The target was an AMP-activated protein kinase glycogen-binding domain-containing protein from Verrucomicrobiota, and the sequence used may represent a single domain of it. The site comprised strands and loops, mostly in the C-terminal part of that sequence, and the binder was an antibody Fv.

Target sequence: MKWNRLRRKNMKTKGEKVYTSFELKAPSAEEVMVCGDFTEWESKARRLRRLKSGLWKATLKLPRGDHQYRFKVDGMWLNDPSCSGQIDNGLGGLNSIVTVE

Starting Fv sequence: VH: QVQLQQSGPDVVRPGVSVKISCKGSGYTFTSYTMHWVKQSHAKSLEWIGVIWPLVEEPKYNQKFKGKAAITVDKSSSTAYLELARLTSEDSAIYYCASVSQDTGHLYWGQGTSVTVSS VL: DIVLTQSPATLSVTPGDSVSLSCRASQTIRNFLHWYQQKSHESPRLLIKYASTLESGIPSRFSGSGSGTDFTLSINSVETEDFGMYFCQQVRNYPRTFGAGTKLELK

A model of the two together, with the target as the first chain:
């Protein structure tokens, strides 16, 4: 399938992985997850750690390049407010983009 | 049947503040982002900022920091734009616009005219 | 800030003509460009999202193309209801920015 070949081509040039920080200010939240191409979306979603300030954080090691993601806040989807880039996910919604350099 | 109903027009003196409301209906308020846009003449559109109602986190165009404050009241599905220390340059039509994070659908309010006169 | 330059500023046409409106970005915005129509005394109306995706309810005579820095809105066989202002908006970066608009008017 053309779709599958494009996905495989994109994964073929896996580069050096770099520590990448994900942060969300959500003091009233009880759970924050980050979900992206690098977590196989919900399958391996990563839980963020809540600091006393109400800031949630996680650090992941990602290959260089563009990665798509969203937060899941108490079961509800949220694009990253700190991120300027967004992309149509092909399903009528938007994903946040982080560029790992 | 998504609707964004904005508050009515304001005529105000220089130096005061105004607060514009935008009430959303027909959708889940916390699953959309809410944007504010200024149109000072029919041809000049400026993005003021956005708020994520789920986490009540605003982001501003730097040009409007100190001028604009964006807030929400989730219980009433209403977003607010407050404009401080108004001058004649603030006279414009102000629009709210809502964007679904799930579908990408975009809806505009009807606009609120603000006129600053001495 | 990303600057969007629209051209021409004004386009005078007769109904039935086919036209193209240009929007050029000061840096690459990939396909993160929306096109809006605004008629007199009305809110803007989304026509095209992400450079080329026609919004639901918009007539098929409207189409969008381009990526990177150069984008085009095309109107096949202009109808009298199409007269008004047309704006592009980039949604790649914050702050979001708009072009100055192209006025489509009766010749």
């Amino acid at each position: 399938m053309k779709w599958n070949r494009l996905r495989r081509k994109n994964m073929k040039t896996k580069g050096e992985k770099v520590y990448t920080s994900f942060e969300l200010k959500a003091p009233s939240a009880e759970e924050v997850m980050v979900c992206g191409d690098f977590t196989e979306w919900e399958s391996k979603a990563r839980r963020l750690r809540r600091l006393k300030s109400g800031l949630w954080k996680a650090t992941l090691k990602l290959p260089r390049g563009d990665h798509q993601y969203r937060f899941k806040v108490d079961g509800m989807w949220l694009n990253d407010p700190s991120c300027s880039g967004q992309i149509d996910n092909g399903l009528g919604g938007l994903n946040s983009i982080v560029t790992v350099e | 049947q998504v609707q964004l109903q904005q508050s009515g027009p304001d005529v105000v003196r220089p130096g005061v503040s105004v607060k514009i409301s935008c009430k959303g209906s027909g959708y889940t308020f916390t699953s959309y982002t809410m944007h504010w846009v200024k149109q000072s003449h029919a041809k000049s559109l400026e993005w003021i900022g956005v708020i994520w109602p789920l986490v009540e986190e605003p982001k501003y165009n730097q040009k409007f920091k100190g001028k604009a404050a964006i807030t929400v009241d989730k219980s009433s599905s209403t977003a607010y734009l407050e404009l401080a220390r108004l001058t004649s340059e603030d006279s414009a039509i102000y629009y709210c616009a809502s964007v679904s994070q799930d579908t990408g659908h975009l809806y505009w309010g009807q606009g609120t005219s603000v006129t600053v006169s001495s | 800030d990303i600057v969007l330059t629209q051209s021409p500023a004004t386009l005078s046409v007769t109904p039935g003509d086919s036209v193209s409106l240009s929007c050029r970005a000061s840096q690459t915005i990939r396909n993160f460009l929306h096109w809006y129509q605004q008629k007199s005394h009305e809110s803007p109306r989304l026509l095209i999202k992400y450079a080329s995706t026609l919004e639901s309810g918009i007539p098929s005579r409207f189409s969008g193309s381009g990526s990177g820095t150069d984008f085009t809105l095309s109107i096949n066989s202009v109808e009298t209801e199409d007269f008004g202002m047309y704006f592009c908006q980039q949604v790649r970066n914050y702050p979001r920015t708009f072009g100055a608009g192209t006025k489509l008017e009766l010749k």

Antibody residues carry the prefix H: (heavy chain) or L: (light chain), and target residues carry none. Numbering is sequential along each chain. All structures and effects on binding were computed, and none was measured experimentally.

In the starting model, CDR-H2 lay against M76, L78 and P81. CDR-H3 formed backbone hydrogen bonds with G92, G93 and L94, and H:D102 made a salt bridge with R70. The light chain covered C83, S84, Q86, I87 and L94. Each mutant was compared with the parent sequence, meaning the best design at that point.

The L:Y94E mutation replaced a CDR-L3 tyrosine that rested against C83 and S84. It was predicted to destabilize the complex severely, and no reliable binding mode was found. A charged, flexible glutamate was probably a poor substitute for a ring covering this target loop.

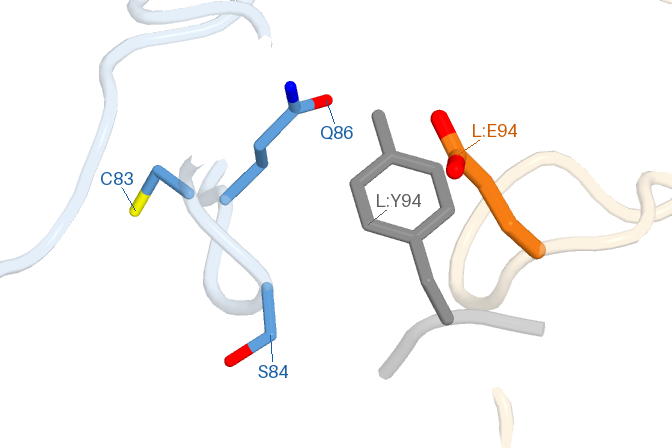
L:Y94E beside C83, S84 and Q86, with the old side chain in gray, the new one in orange and target residues in blue. In every panel, a dashed line is a polar contact in that particular model; the text goes by what most predictions agree on, which may be fewer bonds.

L:Y94F removed the hydroxyl from the same tyrosine next to C83 and S84. This was predicted to be tolerated, and the parent sequence was kept. Phenylalanine only grazed P81 and S84, but the contrast with glutamate suggested that the ring mattered more than its hydroxyl.

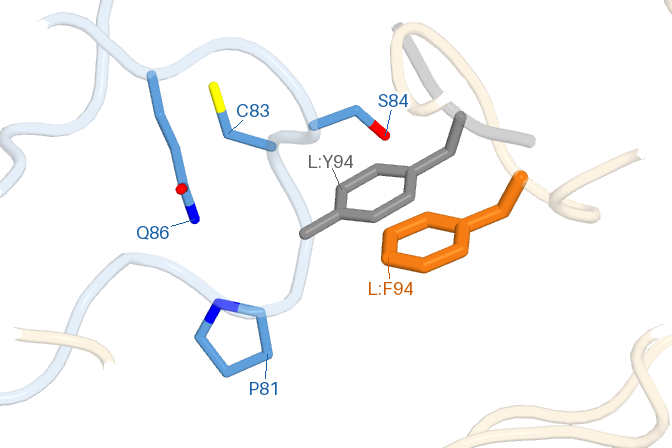
L:Y94F with P81, C83, S84 and Q86.

In CDR-H2, H:L54Q altered a leucine in contact with M76 and L78. Predicted affinity decreased sharply, and the Fv could not be placed with confidence. Both target side chains are hydrophobic, so a polar amide would likely lose its water there without finding good hydrogen-bond partners.

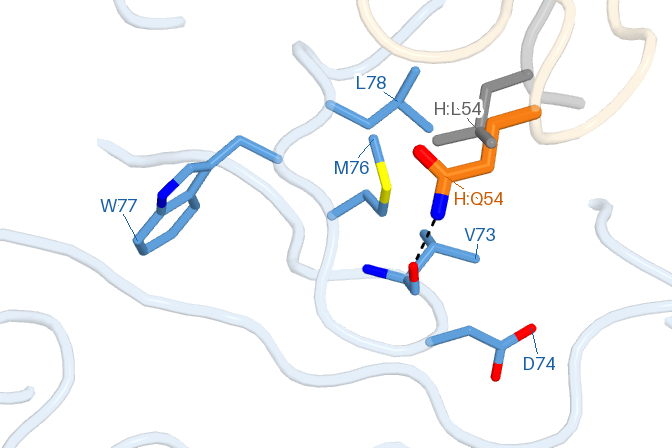
H:L54Q with V73, D74, M76, W77 and L78.

L:R96Q exchanged a CDR-L3 arginine that made only marginal contact with S84 and Q86. The mutation was predicted to stabilize the complex and was carried forward. Glutamine hydrogen-bonded to S84, suggesting that a shorter, neutral side chain suited this polar spot. Elsewhere, H:E57 moved from P81 to K25, L:F32 traded I87 for G85, and H:Q101 gained packing against N79.

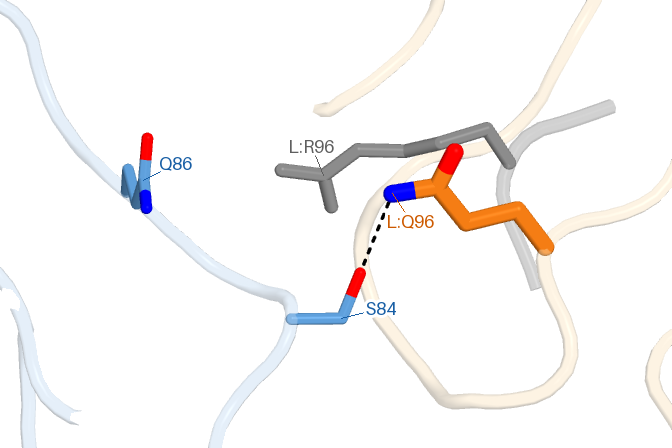
L:R96Q next to S84 and Q86.

The CDR-H3 serine changed in H:S100I had only brushed L94. This mutation was predicted to be highly damaging and left no credible binding mode. So faint a contact did not explain the result, although a bulkier, β-branched residue may have distorted the loop whose backbone paired with the target.

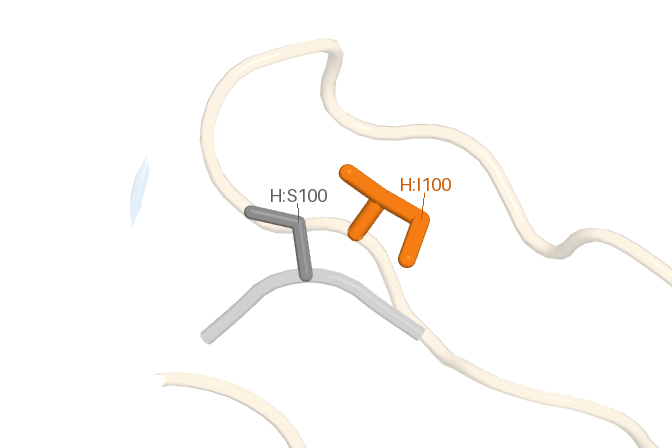
Close-up of H:S100I, with no target residue near enough to be shown.

A double mutant combined L:R92N and L:Y94G. In the parent sequence, L:R92 shared a backbone hydrogen bond with G85, while L:Y94 bonded to the P81 backbone and lay across S82, C83 and S84. Predicted affinity decreased. Neither new residue kept a consistent target contact, and the Fv shifted, losing the L:R30 salt bridge to D66 and the packing of L:F32 against G85 and H:Q101 against N79. Removal of the ring was a plausible cause, but the mutations were not tested separately.

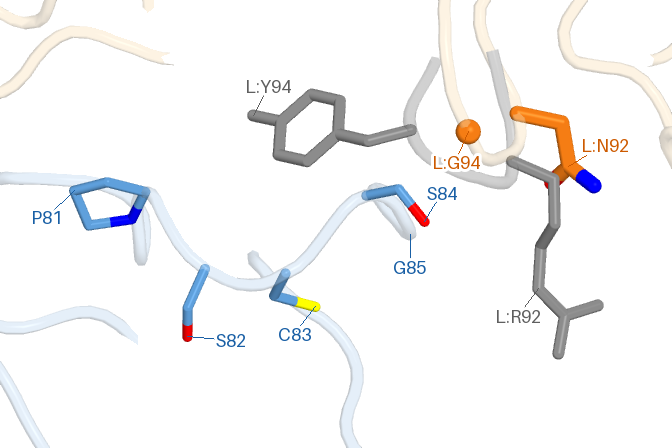
L:R92N and L:Y94G with P81, S82, C83, S84 and G85.

H:Q101M replaced a CDR-H3 glutamine that packed against N79 and hydrogen-bonded to its backbone, while its own main chain bonded to R70 and L94. The mutation was predicted to destabilize the complex strongly. No dependable pose emerged, so the contacts could not show whether the cause was the missing amide or a poor fit of the flexible methionine.

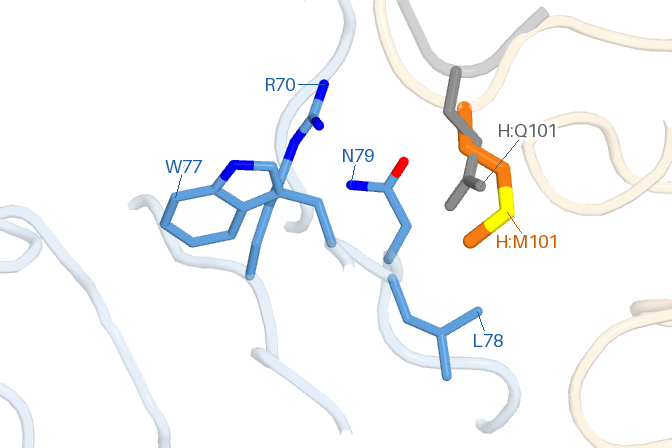
H:Q101M superimposed on the parent pose, with R70, W77, L78 and N79.

H:W52F reduced the size of a CDR-H2 ring that sat against L78, N79 and P81. Predicted affinity increased, and this mutant became the parent sequence. Phenylalanine retained those contacts and also reached D80, perhaps because the smaller ring settled more closely where the target strand gave way to a loop.

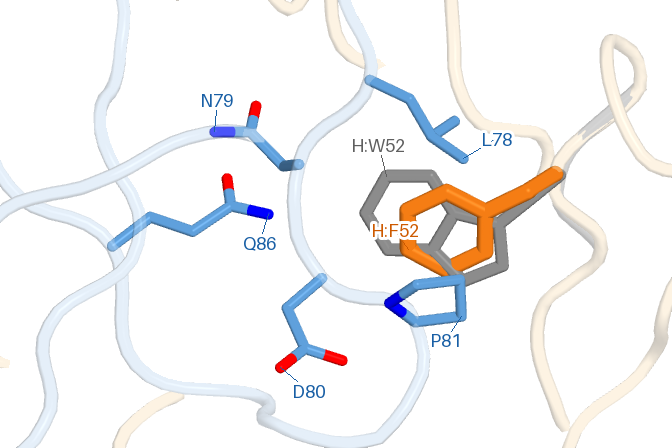
H:W52F with L78, N79, D80, P81 and Q86.

H:F52I then put an aliphatic side chain in place of the phenylalanine spanning L78 to P81. This was predicted to be severely damaging, and the Fv had no well-defined position on the target. Hydrophobicity alone appeared insufficient, as a branched side chain cannot offer the flat face of a ring.

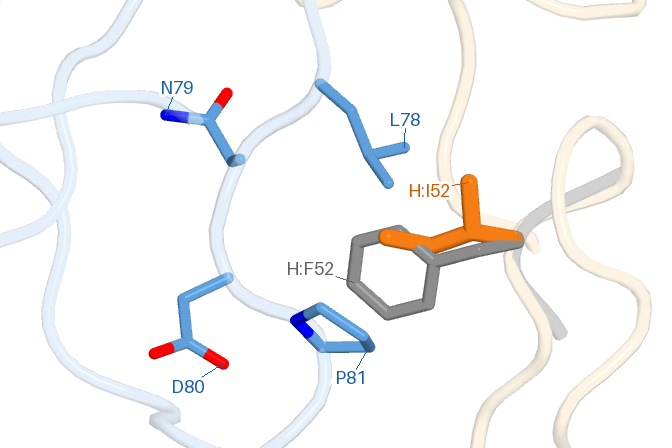
H:F52I beside L78, N79, D80 and P81.

H:G104Y and L:N93Y were introduced together, at a glycine in light contact with G92 and L94 and an asparagine that scarcely reached S84. The pair was predicted to destabilize the complex. H:Y104 lay against D88 and L94, whereas L:Y93 remained at the fringe of S84. The added packing may have cost CDR-H3 a conformation favored by glycine, although neither mutation could be blamed individually.

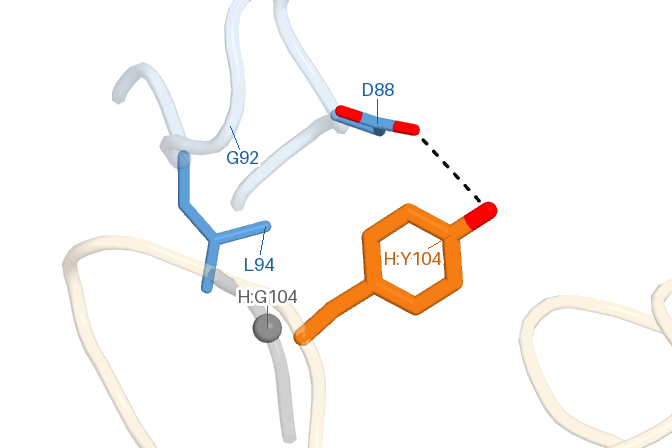
H:G104Y with D88, G92 and L94.

L:N93S shortened the same asparagine near S84. Predicted affinity was essentially unchanged, and the mutation was not retained. Serine made similarly slight contact with S84, consistent with a side chain that contributed little to the interface.

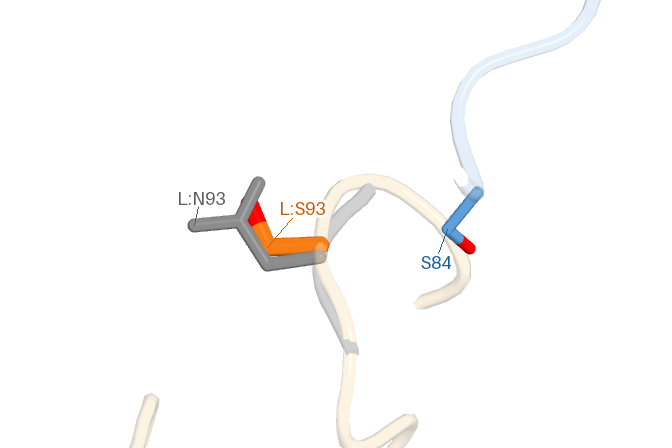
L:N93S next to S84.

Another mutant paired H:T30L, at a CDR-H1 position with no persistent target contact, with L:V91T, at a CDR-L3 residue whose backbone bonded to S84. The combination was predicted to be advantageous, and both mutations entered the parent sequence. H:L30 still made no lasting contact. L:T91 kept the S84 bond and added a backbone hydrogen bond with G85, while L:Y50 gained contact with I87. These changes suggested a better-seated light chain, but the contribution of each mutation was not isolated.

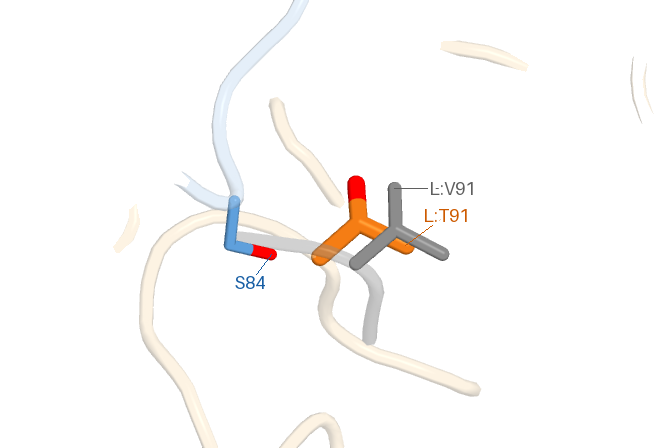
L:V91T next to S84.

H:G104H added a side chain to the glycine bordering G92 and L94. Predicted affinity decreased. Histidine hydrogen-bonded to D88 and packed against D88 and L94, but H:Q101 lost its packing with N79, as did L:Y50 with I87. As in the tyrosine-containing mutant, bulk here seemed to add local contacts at the expense of the overall fit.

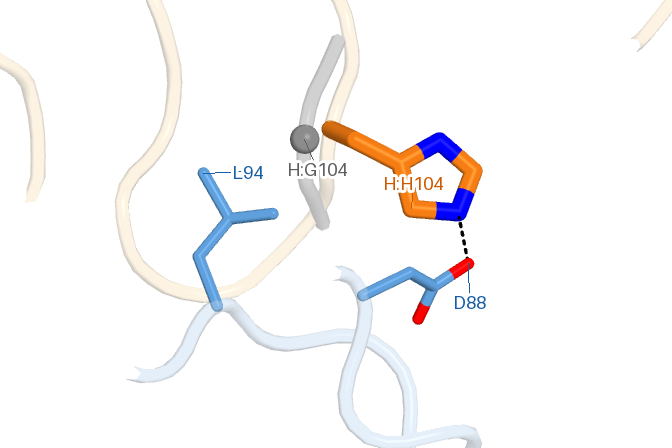
H:G104H with D88 and L94.

H:F52R and L:Y94K made two aromatic positions basic. The phenylalanine had contacted L78, N79 and P81, and the tyrosine the stretch from P81 to S84. Together they were predicted to destabilize the complex greatly, and no trustworthy pose was obtained. This agreed with the apparent preference for rings at both positions, though either mutation might have been responsible.

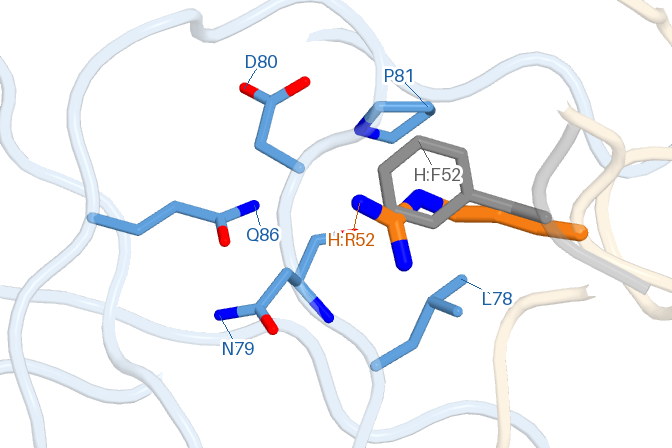
H:F52R with L78, N79, D80, P81 and Q86.

H:Q101F changed the glutamine that engaged N79 through its side chain and R70 and L94 through its backbone. It was predicted to be tolerated, with no clear gain, so the parent sequence stood. Phenylalanine preserved those main-chain bonds and lay against L78 and N79, while the hydrogen bond to N79 and that between H:D102 and G93 disappeared. The amide was thus apparently dispensable, and a rigid ring may have compensated for it in a way that methionine could not.

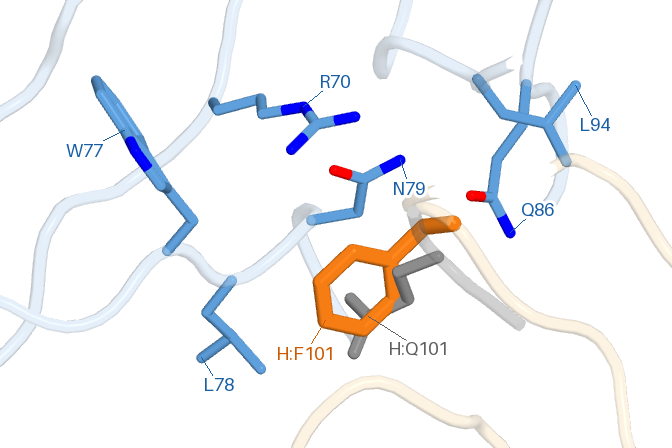
H:Q101F with R70, W77, L78, N79, Q86 and L94.

In CDR-L2, L:Y50E replaced a tyrosine that contacted Q86 and I87 and hydrogen-bonded to the Q86 backbone. Predicted affinity stayed about level, and tyrosine was retained. Glutamate rested against I87 and D88 and bonded to the D88 backbone, so one set of contacts along this strand probably substituted for another.

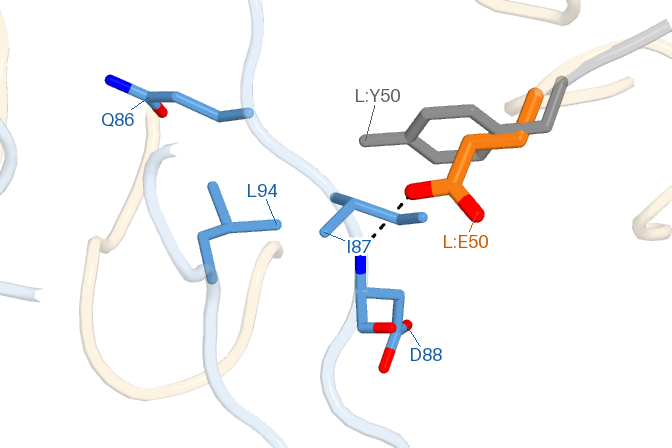
L:Y50E with Q86, I87, D88 and L94.

H:F52W restored the starting tryptophan at the position facing L78, N79 and P81. The reversion was predicted to be damaging. Tryptophan contacted L78 and P81 but not N79, supporting the inference that the smaller ring fitted better in this background too.

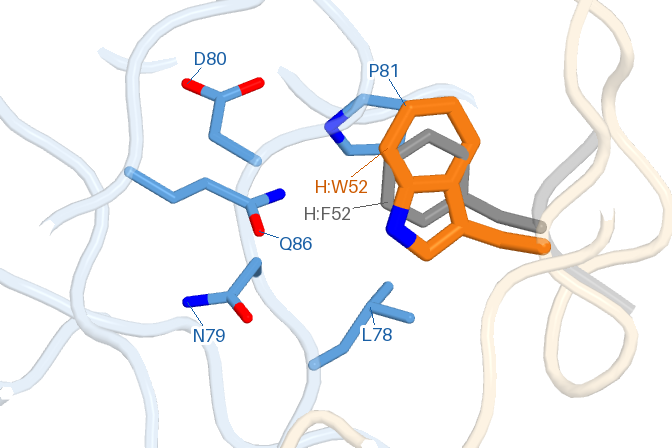
H:F52W with L78, N79, D80, P81 and Q86.

The best design overall carried H:T30L, H:W52F, L:V91T and L:R96Q. Its interface was modelled with confidence, and its predicted affinity was far higher than that of the starting Fv.

Final Fv sequence: VH: QVQLQQSGPDVVRPGVSVKISCKGSGYTFLSYTMHWVKQSHAKSLEWIGVIFPLVEEPKYNQKFKGKAAITVDKSSSTAYLELARLTSEDSAIYYCASVSQDTGHLYWGQGTSVTVSS VL: DIVLTQSPATLSVTPGDSVSLSCRASQTIRNFLHWYQQKSHESPRLLIKYASTLESGIPSRFSGSGSGTDFTLSINSVETEDFGMYFCQQTRNYPQTFGAGTKLELK

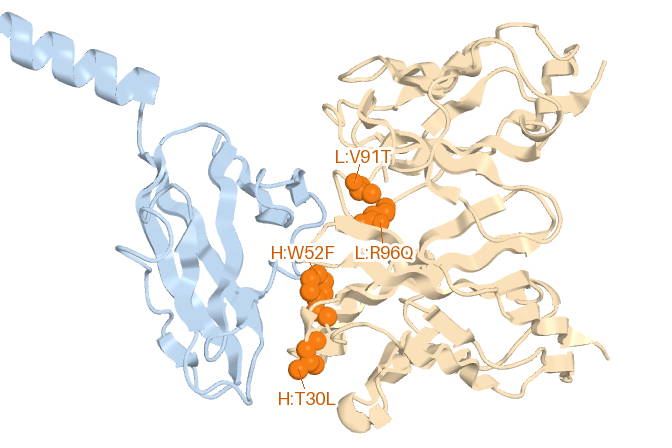
The final complex, with the target in pale blue, the Fv in pale orange and side chains that differ from the start as orange spheres.

The predictions favored a binder that covered M76, L78 and P81 with nonpolar side chains of suitable shape: leucine at H:54 and an aromatic ring at H:52, preferably phenylalanine. Along the loop from P81 to G85, they favored an aromatic residue at L:94 and a neutral hydrogen-bonding glutamine at L:96. Threonine at L:91 was also favored, although it was tested only alongside H:T30L. CDR-H3 held G92, G93 and L94 through its backbone and fared best with the small residues H:S100 and H:G104, while H:101 accepted glutamine or phenylalanine. Salt bridges from H:D102 to R70 and from L:R30 to D66 were also part of the modelled interface, but were not probed by mutation.

The predictions argued against glutamine at H:54, loss of the ring at H:52 or L:94, methionine at H:101, and added bulk at H:100 or H:104, even where that bulk created new contacts. L:50 and L:93 appeared more permissive, tolerating glutamate and serine, respectively.